# Editing a nanobody against Cerasicoccus thioredoxin

Target, thioredoxin from Cerasicoccus: MSALTIVTKDTYATEVEQASQLVVIDFFSPWCMPCKAMEPVLDEIAAERADQVKIVKVDASAEPDLAAKFGIRGAPTFVALRNGEKVDMLIGAKPKQAMLDWIDSADL

Starting binder, a nanobody (VHH): QVQLVESGGGLVRPGGSLRLSCAASGSISSFNSMGWYRQAPGKQRELVARIDSKGRTKYADSVKGRFTISRDNAKNAVYLQMNSLKPEDTAVYYCNAIRVGEDVYAYWGQGTQVTVSS

Structure prediction before any mutation:
Amino acid sequence: MSALTIVTKDTYATEVEQASQLVVIDFFSPWCMPCKAMEPVLDEIAAERADQVKIVKVDASAEPDLAAKFGIRGAPTFVALRNGEKVDMLIGAKPKQAMLDWIDSADL
Amino acid sequence: QVQLVESGGGLVRPGGSLRLSCAASGSISSFNSMGWYRQAPGKQRELVARIDSKGRTKYADSVKGRFTISRDNAKNAVYLQMNSLKPEDTAVYYCNAIRVGEDVYAYWGQGTQVTVSS
């Protein structure tokens, strides 16, 4: 079970737009096995990089308007944002080091 | 195949300046971001500065106001202008480039020594 916050349309402004650090959204779906495999990876990164990045999750099946906003077509898809503006997007499950490298490239 | 080639390191007195350069060799490829890291003996590698293809930058607090990162997208090159150098800036400086496509690829240079000493 992931320790990361699940964000909805009602909490999106507070959790994502008002955050001062880089935000990474994990768009997942409940039946997605690669999404489940990413949970421990993302929990580790969130713990190790808490001062760099805030990682949150959105259930794409429960939040179709949020998914449509970013053109989400498959799960998992990761979107990096700063001050509510998209910086980059990464499609598909990735190894931990690839996620760390991607976060570093997006954290600007 | 991509190789990052670094230059510009050396020995300099406190208060001096150096300019580091790093260029990609091999096939011409666009990088999402490029940057500089440093590692002093007995310490962990730390970020110095990064820059993306749109010119957005991030600096370590310890170098803000003294160092300037810049980039030439056409040459896939990144530069670090280091002013007002201090002994604590002594380290091996590494060039890094990240390309994001279907996968994420990270490339590292071999490093160039910067020594700030009387």

The site centred on a target helix bearing A98, D101, W102, D104 and S105. Around it lay strand residues D88 and L90, loop residue K94, and the tail residues D107 and L108. Nanobody positions are numbered sequentially along the chain. All structures and binding outcomes here were computed, and none came from an assay.

At the start, the binder's CDR3 lay against the helix, L90 and K94, while CDR1 touched target S105 and CDR2 met target D104 and the tail. Each design was built on the current lead, initially the starting binder, and compared with it.

## 1. R56→N and V104→R

Predicted binding after R56→N and V104→R was far worse than that of the current lead. Binder R56, in CDR2, had only grazed target V87 and L108, whereas binder V104, in CDR3, had nestled against target L90, A98 and W102. The variant could not be placed with confidence. A long, charged arginine seemed a poor match for that nonpolar patch, but this design could not separate the edits. Both were dropped.

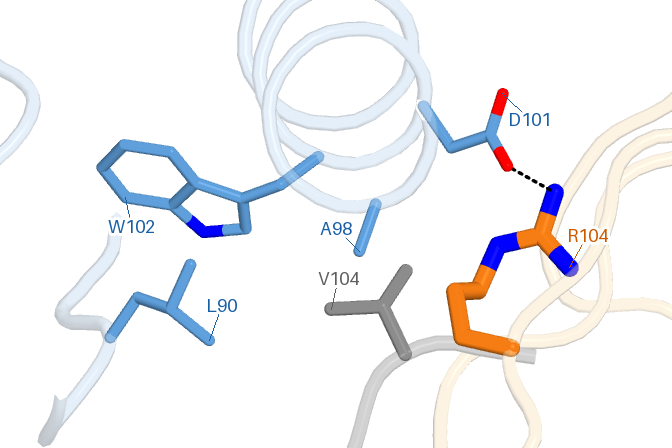
V104→R near target L90, A98, D101 and W102, with the old side chain gray, the new one orange and target residues blue, as in all close-ups. Only one of the repeated predictions is pictured each time, with dashes for its possible hydrogen bonds; some don't hold up in repeat predictions, and the text doesn't count them.

## 2. I98→L

What I98→L did, basically, was reduce predicted binding sharply. Binder I98, in CDR3, had rested against target D101 and S105, and with leucine no reliable pose emerged. Leucine has the same volume but branches one carbon farther from the backbone, so the position appeared sensitive to shape. Isoleucine stayed.

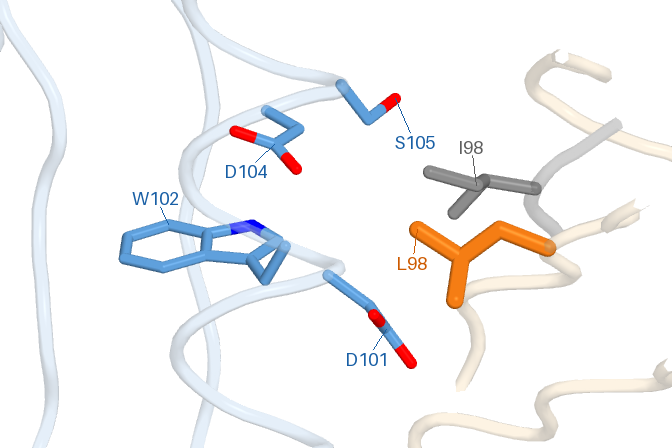
I98→L beside target D101, W102, D104 and S105.

## 3. D52→E

In the D52→E variant, the modelled interaction with the target was greatly weakened. Binder D52, in CDR2, had leaned on target L108, and the glutamate version had no dependable placement. The charge was unchanged, which suggested that the extra methylene was hard to accommodate near the target's tail. The edit was discarded.

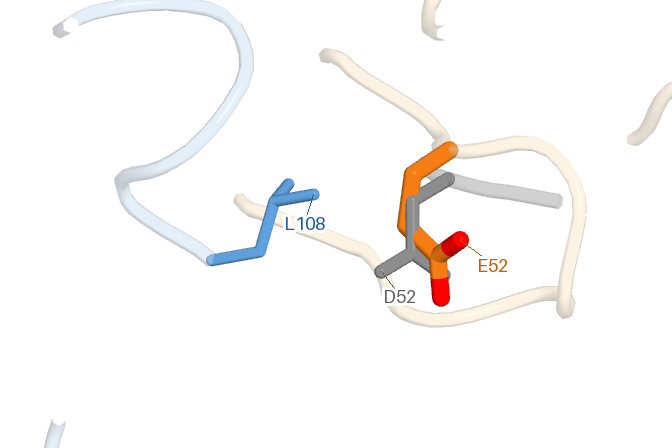
D52→E next to target L108.

## 4. V104→G

It seemed that V104→G, placed in the current lead, was highly unfavorable to predicted binding. Glycine removed the binder side chain that had covered target L90, A98 and W102, and the complex became uncertain. Lost hydrophobic packing was the likely cause, perhaps along with a floppier CDR3. Valine was retained.

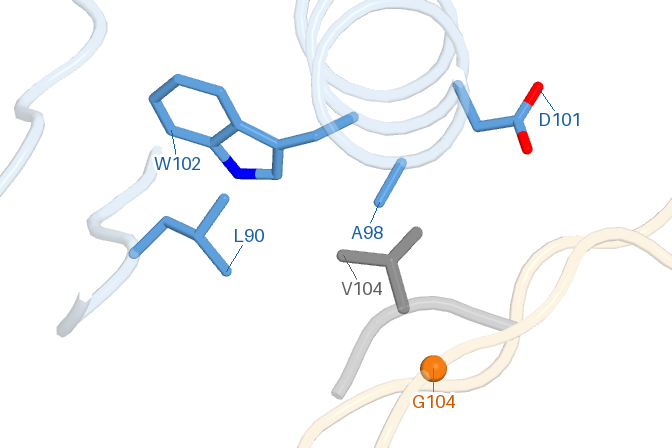
V104→G, with the variant laid onto the earlier design's pose, near target L90, A98, D101 and W102.

## 5. I98→K

The annotation for I98→K was affinity-reducing, as predicted. Where isoleucine had lain on target D101 and S105, lysine formed a salt bridge with target D88 and a hydrogen bond to the backbone of S105.

The pose shifted, however. Binder R50 gained packing on target S105, but packing was lost between binder S33 and target S105, binder K58 and target D107, and binder V100 and target W102. The new polar bonds apparently did not repay the loss of the fit that isoleucine supported. The lead was unchanged.

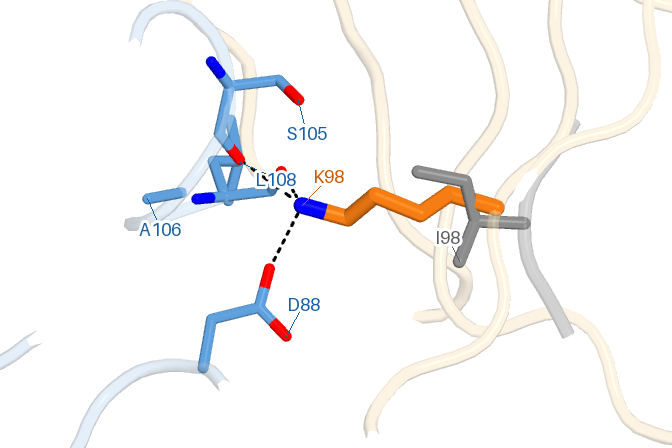
I98→K, with the old binder laid onto the new pose, near target D88, S105, A106 and L108.

## 6. I51→W

With I51→W, the binder was expected to bind less tightly. This CDR2 position only brushed target L108, both before and after, so the contacts did not explain the decline. The large ring may have disturbed the nanobody's own packing. The edit was not kept.

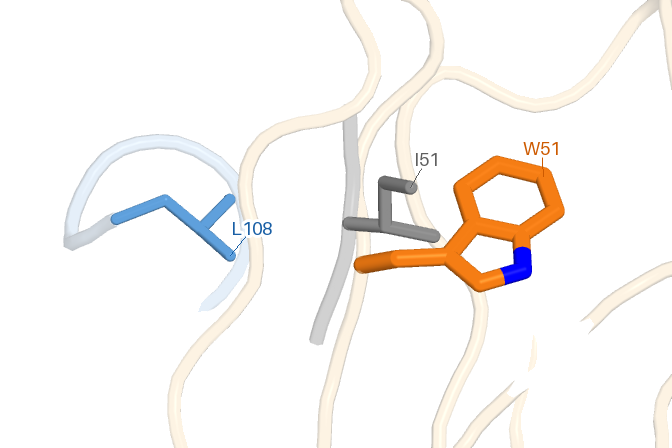
I51→W near target L108.

## 7. I51→K

Predicted binding after I51→K was on par with that of the current lead. The faint contact with target L108 disappeared, and lysine found no lasting partner.

Elsewhere, binder R50 settled on target L108 and binder V104 on target D101. Against this, binder K58 came near the like-charged target R82, and binder D103 lost its salt bridge with target K94. These shifts may have cancelled out. I51 remained in the lead.

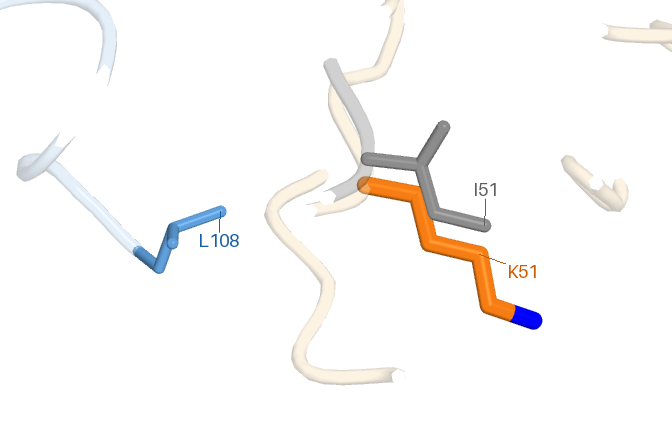
I51→K near target L108.

## 8. V104→L

The modelled effect of V104→L was a steep drop in binding. Leucine kept the hydrophobic character of the binder valine that had sat on target L90, A98 and W102, yet it yielded no trustworthy pose. With glycine also disfavored, the patch seemed to call for a particular size and shape as well as nonpolar chemistry. Valine stayed.

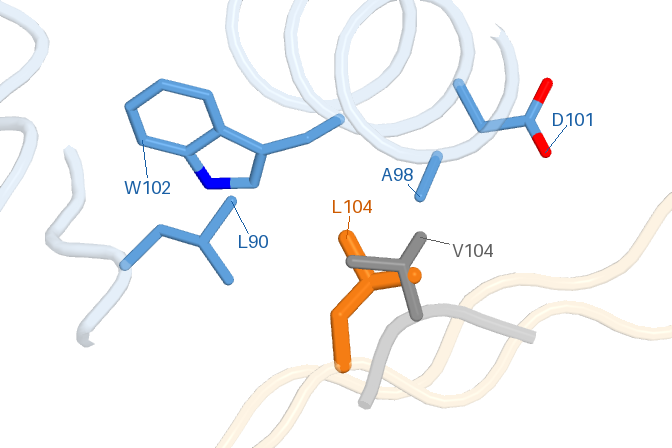
V104→L among target L90, A98, D101 and W102.

## 9. D103→N

In the D103→N variant, the predicted interaction with the target was preserved. Binder D103, in CDR3, had formed a salt bridge with target K94, which the neutral asparagine only skimmed. Meanwhile, binder V104 added packing on target D101. The salt bridge thus looked dispensable, as ion pairs exposed to water often are. With no gain, the edit was not carried forward.

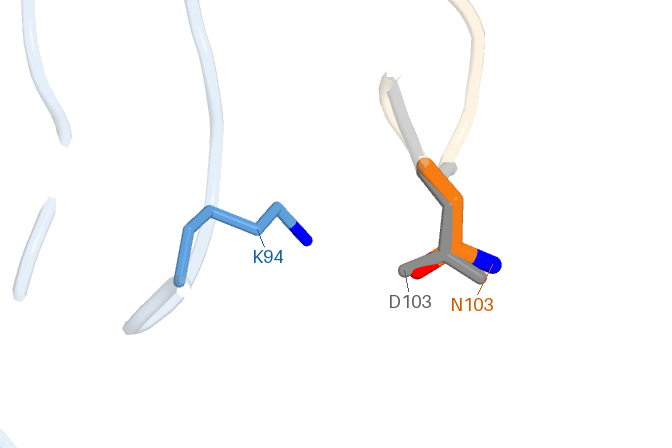
D103→N beside target K94.

## 10. D52→N and R56→N

Placed together in the current lead, D52→N and R56→N appeared favorable to predicted binding. Binder N52 kept the aspartate's packing on target L108. Binder N56 also packed there, whereas arginine had merely grazed target V87 and L108. Binder S33 gained a hydrogen bond to target S105 and binder R50 packed on L108, although binder K58 lost its packing on target D107.

Asparagine at 52 kept aspartate's length while removing a negative charge near an acidic tail, and the shorter residue at 56 may have fitted L108 better. Neither edit was tested alone, so the gain belonged to the pair. This design became the current lead.

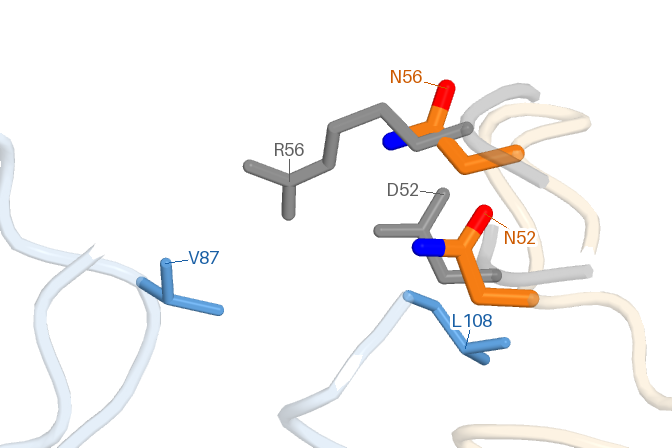
D52→N and R56→N near target V87 and L108.

## 11. S33→R

The predicted annotation for S33→R was strongly affinity-reducing. Binder S33, in CDR1, had sat against target S105 and hydrogen-bonded to it. With arginine, no convincing complex was found. Although acidic target residues lay nearby, this close approach to the helix probably left too little room for so long a side chain. The edit was dropped.

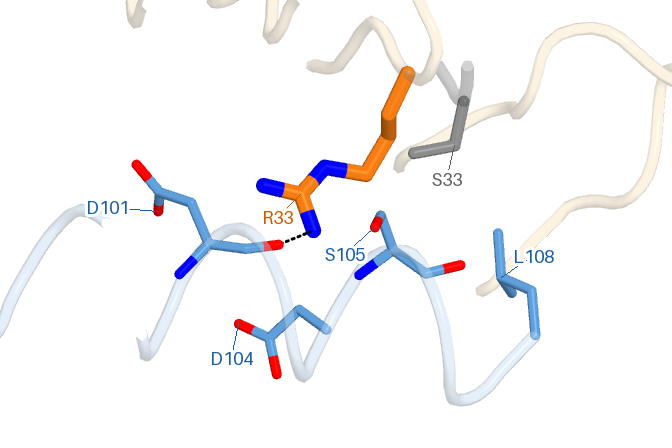
S33→R near target D101, D104, S105 and L108.

## 12. S33→T

With S33→T, the binder was expected to bind more tightly. Like serine, threonine packed on target S105, and its hydrogen bond went to that residue's backbone. Binder R50, in CDR2, also picked up salt bridges with target D104 and D107 and regained a hydrogen bond to the D104 backbone.

Threonine keeps a small hydroxyl side chain while adding a methyl group, which may have steadied this part of the interface. The design became the current lead.

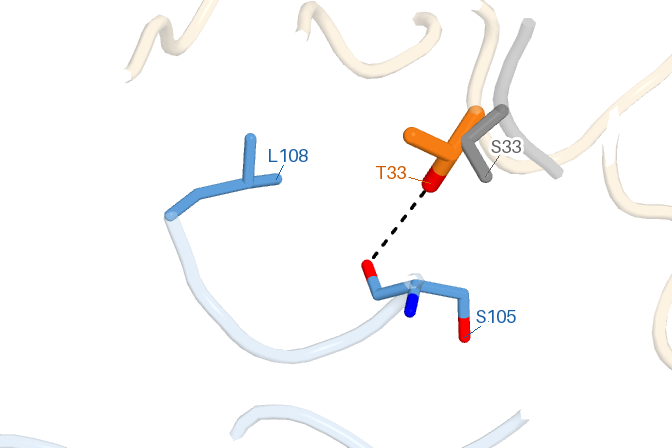
S33→T near target S105 and L108.

## 13. T33→S and N56→L

Predicted binding after T33→S and N56→L was about level with that of the current lead. Binder S33 still touched target S105 but lacked the backbone hydrogen bond. At binder position 56, asparagine and leucine alike made only marginal contact with target L108 in this comparison. Binder R50 lost its salt bridge with target D107, and binder K58 lost packing on D107 and L108.

The contacts did not explain why these losses cost so little, and the individual effects of the edits were unresolved. T33 and N56 were retained.

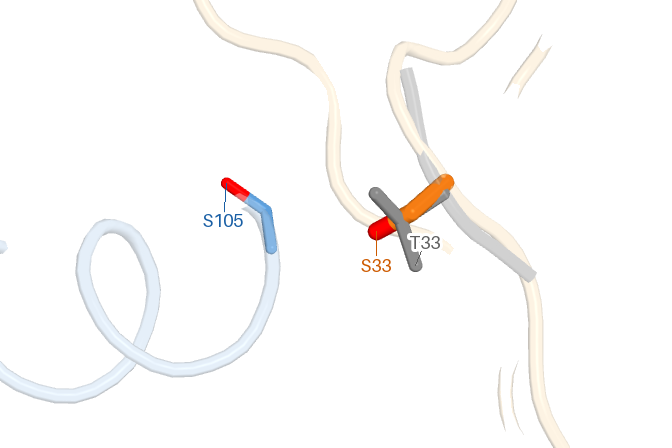
T33→S beside target S105.

## 14. A106→R

What A106→R did was boost predicted binding. Binder A106, in CDR3, had simply rested on target D101. Arginine lay along both target D101 and D104 and formed salt bridges with them, while binder I98 moved its packing from D101 to D104.

These aspartates sit about one helical turn apart, so a long, positive side chain could reach both. That charge match plausibly explained the gain, and the design became the current lead.

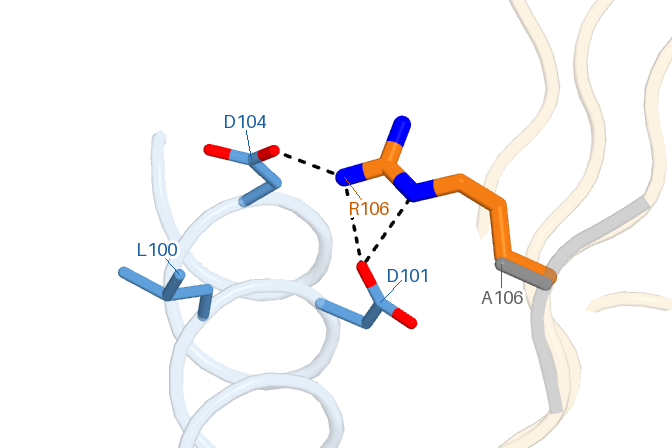
A106→R near target L100, D101 and D104.

## 15. I98→V

In the I98→V variant, the computed interaction with the target was much weakened. Binder I98 had spanned target D104 and S105, but valine reached only S105. Binder T33 also lost its hydrogen bond to the S105 backbone. Valine kept the branching without the length, and leucine had kept the volume without the same branching, so the position seemed to need both. Isoleucine stayed.

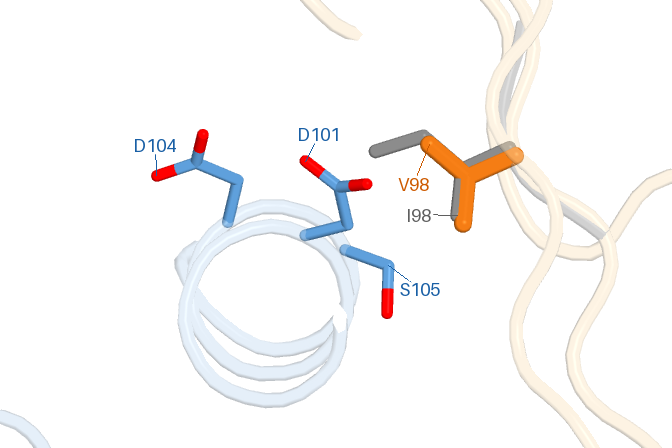
I98→V beside target D101, D104 and S105.

## 16. V104→L

Placed in the current lead, V104→L appeared highly unfavorable to predicted binding. Binder V104 had by now been packing on target L90, A98, D101 and W102, and leucine again left the pose unresolved. The edits adopted since design 8 had apparently not made this patch more tolerant. The edit was discarded.

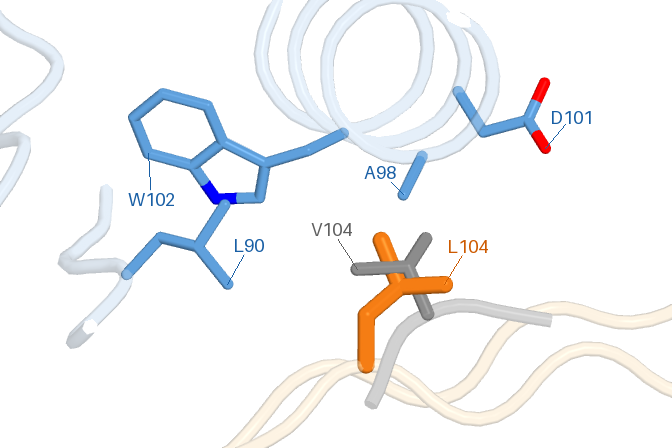
V104→L among target L90, A98, D101 and W102.

## The final design

Design 14 was the best overall, carrying S33→T, D52→N, R56→N and A106→R. Its interface was modelled with confidence, and it was predicted to bind far better than the starting nanobody.

Final sequence: QVQLVESGGGLVRPGGSLRLSCAASGSISSFNTMGWYRQAPGKQRELVARINSKGNTKYADSVKGRFTISRDNAKNAVYLQMNSLKPEDTAVYYCNAIRVGEDVYRYWGQGTQVTVSS

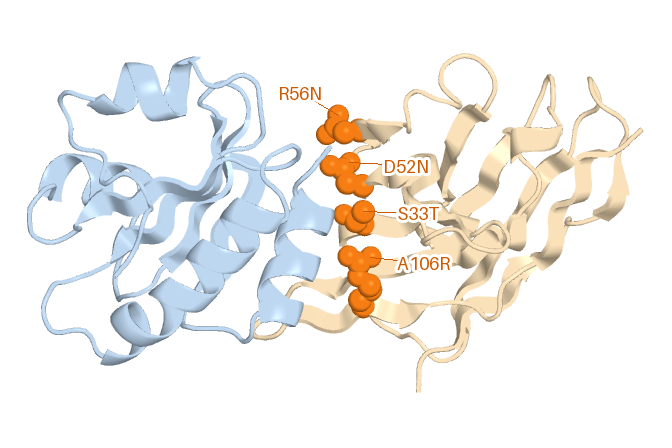
The whole final complex, with the target pale blue, the binder pale orange and the side chains that differ from the start as orange spheres.

## What this target wants

The predictions favored precisely shaped hydrophobic anchors in CDR3: binder V104 on target L90, A98 and W102, and binder I98 on target D104 and S105. Binder V100 added packing on target W102 but was never varied.

They also favored positive charge where it could reach the target's acids. Binder R106 paired with target D101 and D104, while the unedited binder R50 and K58 engaged target D104 and D107. Small polar residues suited the neighboring positions, with threonine at binder 33 against target S105 and asparagines at binder 52 and 56, supported as a pair, against target L108. The charge on binder D103 appeared optional.

The predictions argued against replacing I98 or V104, even conservatively, and against arginine at binder 33, glutamate at 52 or tryptophan at 51. Added positive charge was favored only where it complemented the target while leaving the hydrophobic anchors in place.